Substitutions in a minibinder against a protein arginine phosphatase

The target is the low molecular weight protein arginine phosphatase from Chryseomicrobium.

Target sequence: MNILFVCTGNTCRSPMAAAIWRELEGVEIQSAGVYAIHGADMSYHAKQALAEKGVDASHASQPVTADLLDWADVVLTMTTSHKHALLHAYPENRDKVHTYSEFADPENAFEIADPFGGNLQDYQFTLYQLEQLQQKALHRLHLHNDKN

Starting binder: SQEELDRMLARIGDEMLARLRAGEREFIVAQSGIQAIRRQATPEDWRRLKAQYGSMDAFVDAFLAAVEERHAQ

Predicted starting complex, target first:
């Protein structure tokens, strides 16, 4: 199963989500940004938050492309604004594009806040949200986390 | 400075509007416009934008909406 995580710049939220999902078997993971440039590193505090959890933070940013959307079986965006931008630009992909929060927990969906420009605590909170959503998403996908 | 930030945003917005009027796809114009901001904005510019809009996502949404409104007249 190919999963694409999407945020705005692909330096904060979507790379952290991708990093924690790459540890799982049975999935192939990429991340992208709706408005990302190529080749930017993950932001400093995102790397710090992942390092505290022993998670590999290797990353280079990329923009969303038609080829990435075709590669993905599921596309998980951080916000409804990201979802709507993708559906407007690529309406043929509507059935595979969801917000991460609604996919994991449709009764309590929320926007994953942008930690950019914040402190380490803001990034730690975002990573916590991404981890909680991961546990719910794994349950819904019937996936096993062999590394927990 | 704020003046330098405002001039950069105005220039990029004007360039985007010209491309939209020339018939380029909205998504491609939006993507390249925000990429240009991301390449040119300094850390201080981002602090100013976060203070003004509350978040980077809020800034991006507001900026793109303003360009689209100008295009729609």
């Amino acid at each position: 199963m190919n999963i694409l995580f999407v945020c705005t710049g692909n330096t904060c939220r979507s790379p952290m989500a991708a990093a924690i999902w790459r540890e799982l078997e049975g999935v192939e993971i990429q991340s992208a940004g709706v408005y990302a440039i190529h080749g930017a590193d993950m932001s400093y505090h995102a790397k710090q938050a992942l390092a505290e959890k022993g998670v590999d933070a290797s990353h280079a940013s990329q923009p969303v492309t038609a080829d990435l959307l075709d590669w993905a079986d599921v596309v998980l965006t951080m916000t409804t604004s990201h979802k709507h931008a993708l559906l407007h630009a690529y309406p043929e992909n509507r059935d595979k594009v969801h917000t991460y929060s609604e996919f994991a927990d449709p009764e309590n969906a929320f926007e994953i806040a942008d930690p950019f420009g914040g402190n380490l605590q803001d990034y730690q909170f975002t990573l916590y949200q991404l981890e909680q959503l991961q546990q719910k998403a794994l349950h819904r996908l019937h996936l096993h986390n062999d590394k927990n | 400075s704020q003046e330098e930030l405002d001039r950069m945003l105005a220039r990029i917005g004007d360039e985007m509007l010209a491309r939209l009027r020339a018939g380029e796809r909205e998504f491609i114009v939006a993507q390249s416009g925000i990429q240009a901001i991301r390449r040119q904005a300094t850390p201080e510019d981002w602090r100013r934008l976060k203070a003004q809009y509350g978040s980077m996502d809020a800034f991006v949404d507001a900026f793109l909406a303003a360009v689209e409104e100008r295009h729609a007249q």

Nothing here was measured: every structure and every effect on binding is a computational prediction.

The first design combines E26D and D61E, and predicted affinity rises. The binder's Glu26 only grazes the target's His88, whereas the shorter Asp26 rests against it and forms a hydrogen bond. In helix 4, Glu61 keeps the hydrogen bond that Asp61 makes to the target's Ser81. The histidine contact is the likelier source of the gain, though neither substitution is tested alone. Both carry forward in the incumbent, the best design so far.

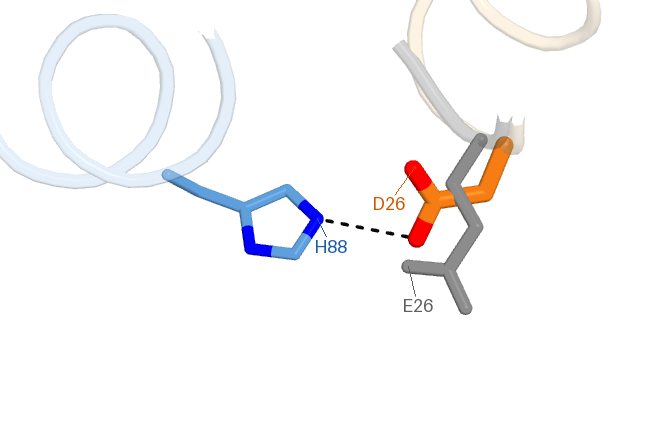
E26D beside the target's His88, with the old side chain in gray, the new one in orange and target residues in blue. Here and below, any dashes link polar atoms that lie close in one sampled model; only those that persist from model to model count as bonds in the text.

With I34L, D57E and E61S, predicted binding is greatly reduced. Leu34 still meets the target's Tyr35, but Ser61 loses the bond to Ser81. The binder's Asp57 hydrogen-bonds to the target's Thr8, forms a salt bridge with Arg13 and makes a backbone hydrogen bond to Asp114, despite their like charges. Glu57 keeps Thr8 and Arg13 and adds His82, yet both it and the binder's Met56 lose their backbone bonds to Asp114. The extra methylene may displace this part of helix 4.

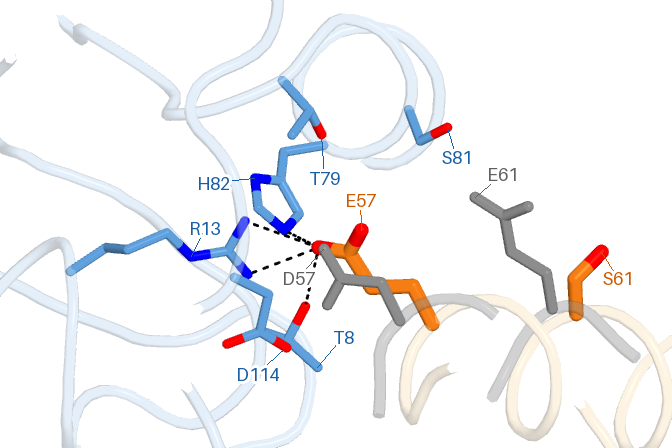
D57E and E61S with the target's Thr8, Arg13, Ser81, His82 and Asp114.

Next come D26A, F27V and L64M, which give a much weaker predicted binder. It cannot be placed reliably on the target, so its contacts are unknown. In the incumbent, Phe27 lies against the target's Val34, Ala89 and Tyr90, Asp26 engages His88, and Leu64 touches Tyr35. Shrinking the neighbors at 26 and 27 together plausibly removes an anchor.

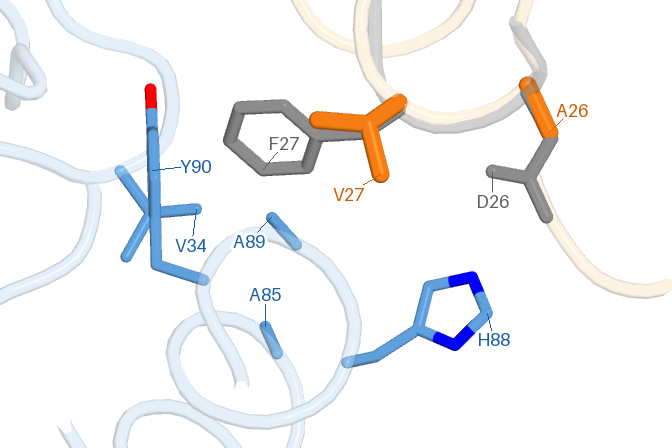
F27V and D26A, overlaid on the earlier design's pose, near the target's Val34, His88, Ala89 and Tyr90.

A design with D26E, F27L and Q31K is expected to reduce affinity sharply. Glu26 does hydrogen-bond to the target's His88 here, so that bond is not exclusive to aspartate. Leu27 retains Ala89 and Tyr90 but falls short of Val34. Lys31 stays against the target's Tyr35 while losing the glutamine's hydrogen bond to the Val34 backbone. Both losses involve Val34, suggesting that the binder benefits from holding this loop.

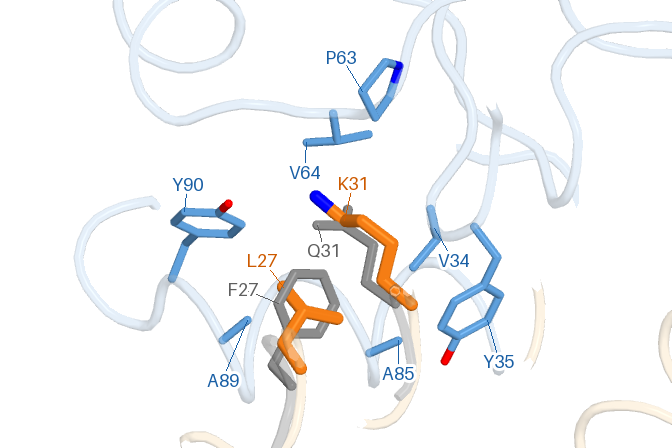
Q31K and F27L with the target's Val34, Tyr35, Ala89 and Tyr90.

When Q35M is paired with R38Y in helix 2, predicted affinity falls steeply. Met35 covers the target's Ala36 and Ile37 as glutamine does, but its thioether cannot replace the amide's hydrogen bond to the Ala36 backbone. Tyr38 touches the target's Gly9, just as arginine does. The lost bond may contribute, as may the difficulty of fitting a rigid ring at 38.

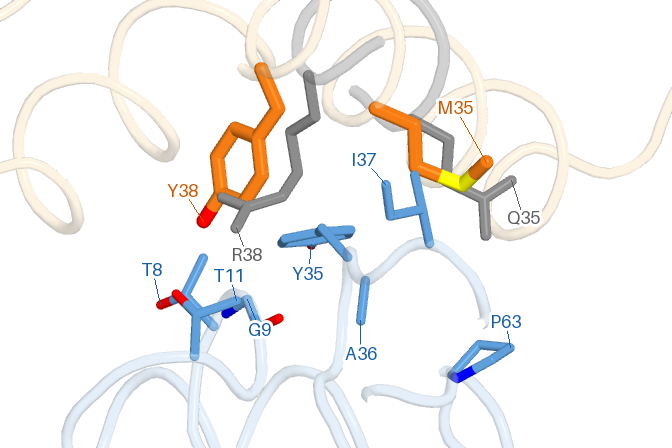
Q35M and R38Y near the target's Gly9, Ala36 and Ile37.

The combination of F27V, A30L and I34Y is expected to be a far weaker binder. Leu30 makes fuller contact with the target's Tyr35 than alanine does, and Tyr34 extends to Thr8 and Gly9. Val27, however, has no lasting contact with the target, and the binder's Arg25 and Asp26 lose their bonds to Ala89 and His88. Contacts gained by the binder's Gln35, Arg38 and Asp57 apparently cannot make up for releasing that end of the interface.

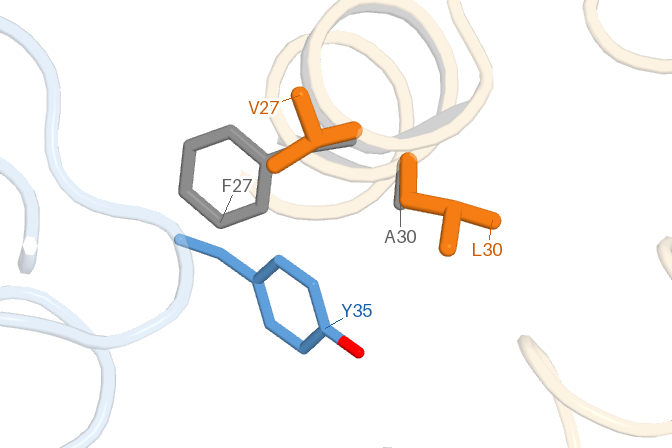
F27V and A30L near the target's Tyr35, with the old binder overlaid on the new pose.

With I28D, R38Q and K50H, predicted binding is improved. Position 28 makes no persistent target contact with either side chain. Gln38 gives up the arginine's contact with the target's Gly9, instead hydrogen-bonding to the Tyr35 backbone and leaning on Ile37. In helix 3, His50 stays against the target's Gly117 but lacks the lysine's bond to the Phe116 backbone. An amide suits exposed loop backbone, making Gln38 a plausible but unproven cause. This design becomes the incumbent.

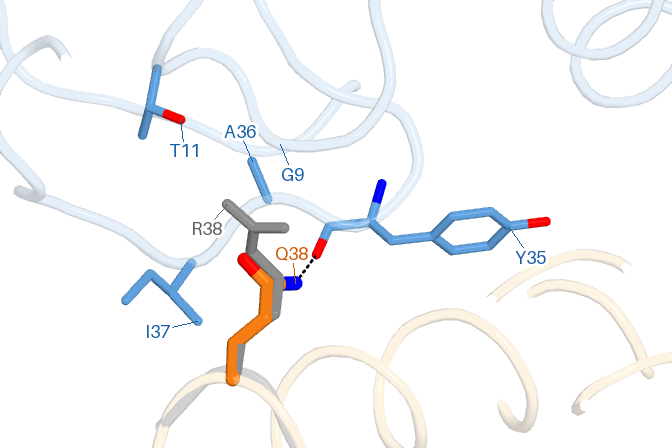
R38Q with the target's Gly9, Tyr35, Ala36 and Ile37.

Introducing I34M, Q35R and R39I makes predicted affinity fall substantially. Met34 keeps the contact with the target's Tyr35. Arg35 preserves the bond to the Ala36 backbone, while its nonpolar contacts move from Ala36 and Ile37 to Ile37 and Pro63. Ile39, like the incumbent's arginine, only brushes Ile37. The binder's Asp26 also sits less closely against His88, but these modest shifts do not explain so large a drop.

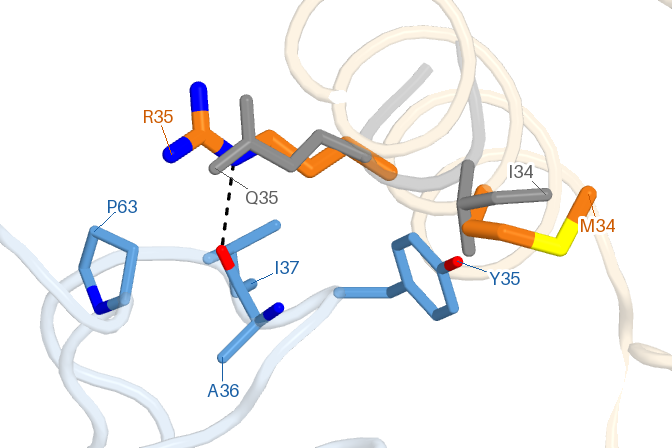
Q35R and I34M with the target's Tyr35, Ala36, Ile37 and Pro63.

The pair S1G and R39Y is expected to enhance affinity. Residue 1 has no regular contact with the target before or after. Tyr39 turns a marginal contact with the target's Ile37 into a firm one, and the binder's Met56 gains contact with Thr8. A broad ring is a good partner for a branched hydrocarbon, so the tyrosine is probably responsible. Both substitutions join the incumbent.

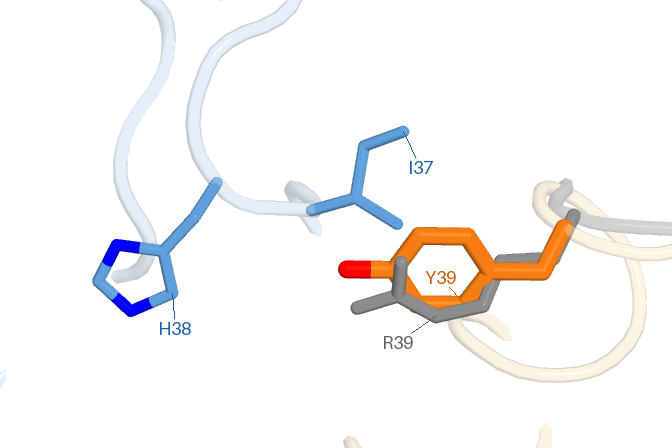
R39Y beside the target's Ile37 and His38.

For D57Y with E61D, predicted binding is strongly reduced. Tyr57 touches the target's Thr8 and Asp114, but its hydrogen bonds to both are gone, along with the salt bridge to Arg13. A bulky neutral ring seems a poor replacement for a small anion here. Asp61 misses Ser81, although it reaches that residue in the starting design, and the binder also loses its contacts with His88 and Gly117.

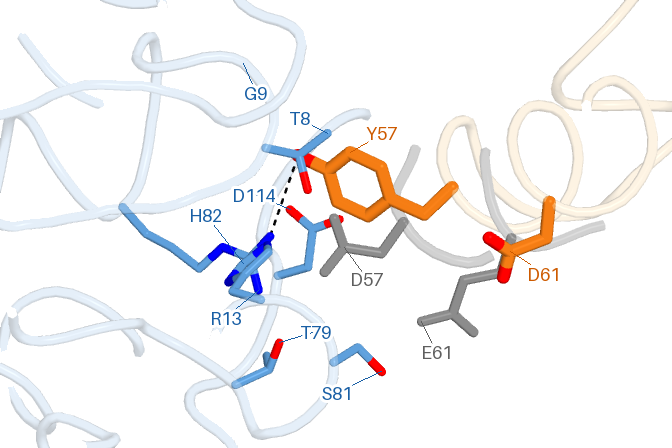
D57Y and E61D with the target's Thr8, Arg13, Ser81 and Asp114.

Combining Q35R, D57M and E61R yields what is expected to be a much weaker binder. No dependable bound arrangement emerges, so any explanation rests on chemistry. Met57 cannot form the salt bridge with the target's Arg13, and Arg61 puts a positive charge where the incumbent offers Ser81 a carboxylate. Removing both acids probably undermines the attachment of helix 4.

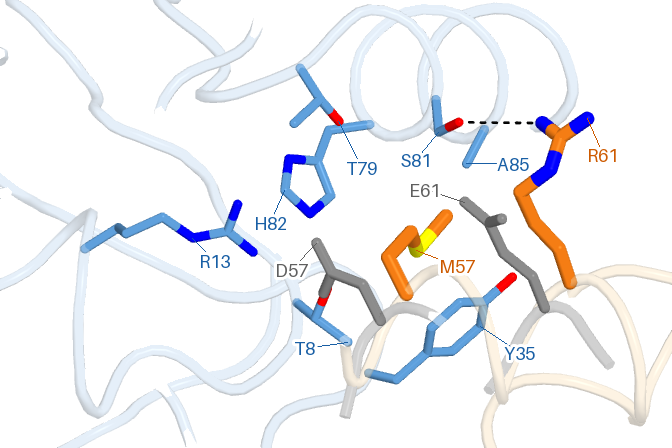
D57M and E61R near the target's Thr8, Arg13 and Ser81.

Predicted affinity falls markedly with D26N and F27R. Asn26 makes only glancing contact with the target's His88. Arg27 lies along Ala89 and Tyr90 and hydrogen-bonds to the Ala89 backbone, but the binder's Arg25 loses its own bond there. Position 27 no longer touches Val34, and the binder's Gln31 loses contact with Tyr35. This largely nonpolar patch appears to suit a ring better than a charged chain.

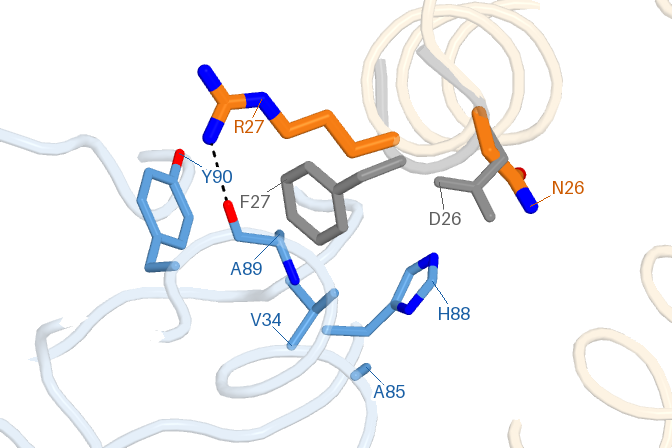
F27R and D26N with the target's Val34, His88, Ala89 and Tyr90.

Together, F27M and Q35R are expected to reduce affinity considerably. Met27 keeps the target's Val34 and Ala89 but trades Tyr90 for Ala85, and the binder's Asp26 is again less snug against His88. Arg35 retains the Ala36 backbone bond and reaches Pro63. None of the replacements for Phe27 is seen to span Val34, Ala89 and Tyr90, which suggests that shape matters as well as hydrophobicity.

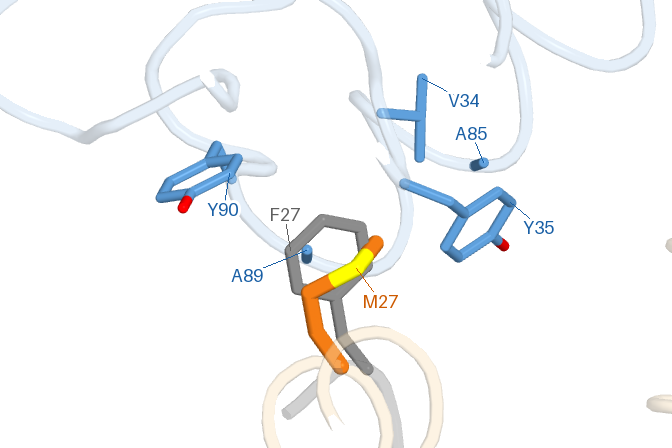
F27M with the target's Val34, Ala85, Ala89 and Tyr90.

The design carrying I34A, Q35K and L64M has greatly reduced predicted binding. Ala34 and Met64 both still touch the target's Tyr35, as the binder's Ala30 now does, but alanine offers that ring much less surface than isoleucine. Lys35 remains against the target's Ile37 without bonding to the Ala36 backbone. Thinner nonpolar contact and the missing bond could both contribute.

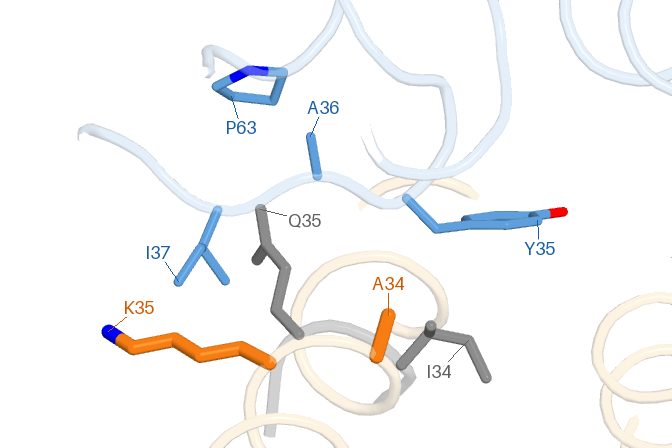
Q35K and I34A with the target's Tyr35, Ala36 and Ile37.

Substituting R25I and Y39E causes a large fall in predicted affinity. Ile25, in the loop before helix 2, has no side-chain donor to replace the arginine's hydrogen bond to the target's Ala89 backbone, and it makes no sustained contact. Glu39 still touches the target's Ile37, but a carboxylate is probably a poorer neighbor for it than a ring. The binder's Asp26 and Asp57 also loosen against His88 and Asp114, respectively.

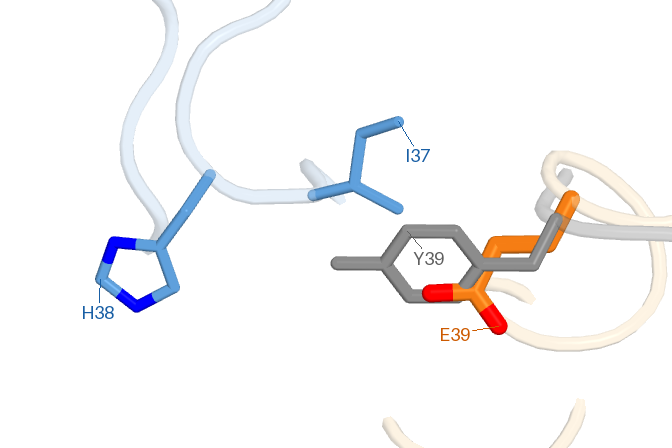
Y39E beside the target's Ile37 and His38.

With Q35R and E61A, predicted binding is reduced. Arg35 lies against the target's Ala36 and Ile37 but this time lacks the backbone hydrogen bond, and Ala61 cannot bond to Ser81. Either loss could matter. Every design with Arg35 fares worse than its incumbent, whether or not that backbone bond survives, although the arginine always arrives with other substitutions.

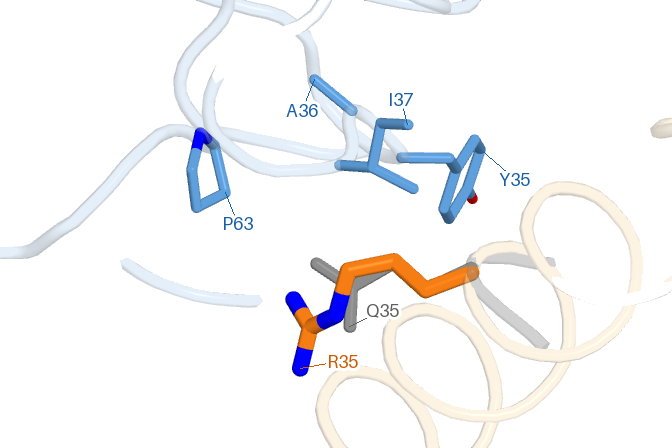
Q35R with the target's Tyr35, Ala36, Ile37 and Pro63.

The best design overall carries S1G, E26D, I28D, R38Q, R39Y, K50H and D61E. It is expected to be a much stronger binder than the starting design, and its interface is modeled with confidence.

Final binder: GQEELDRMLARIGDEMLARLRAGERDFDVAQSGIQAIQYQATPEDWRRLHAQYGSMDAFVEAFLAAVEERHAQ

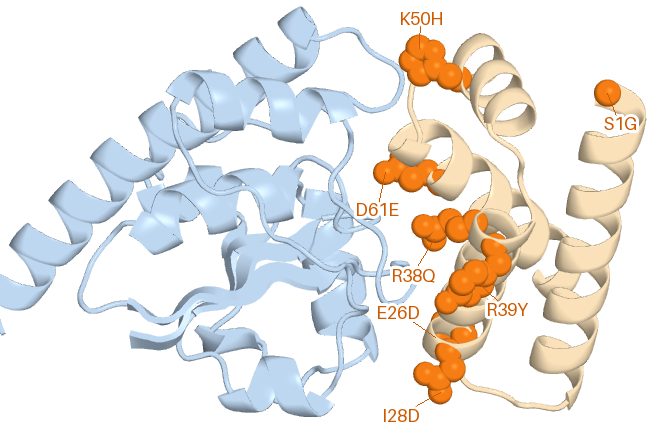
The final complex, with the target in pale blue, the binder in pale orange and side chains that differ from the start as orange spheres.

Because substitutions come in groups, individual preferences are inferences. At the start of helix 2, the predictions favor an aromatic ring, Phe27, spanning the target's Val34, Ala89 and Tyr90. Beside it, the binder's Arg25 donates a hydrogen bond to the Ala89 backbone and Asp26 engages His88.

Along the target's loop from Val34 to Ile37, they favor amides for the backbone and nonpolar surface for the side chains. The binder's Gln31, Gln35 and Gln38 bond to the backbone of Val34, Ala36 and Tyr35, respectively. Its Ile34, Val60 and Leu64 gather around the target's Tyr35, while Tyr39 covers Ile37.

In helix 4, they favor a short acid, Asp57, for the target's Thr8 and Arg13, with the backbone bonds to Asp114 intact, and Glu61 as a hydrogen-bond partner for Ser81. The binder's Trp46, His50 and Met56 hold the target's Phe116 and Gly117, and in the final model His50 also bonds to the Phe116 backbone.

The predictions argue against smaller or more flexible side chains at binder position 27, lysine or arginine in place of Gln31 or Gln35, a longer or uncharged residue at 57, and giving up the hydrogen bonds at 25 and 61.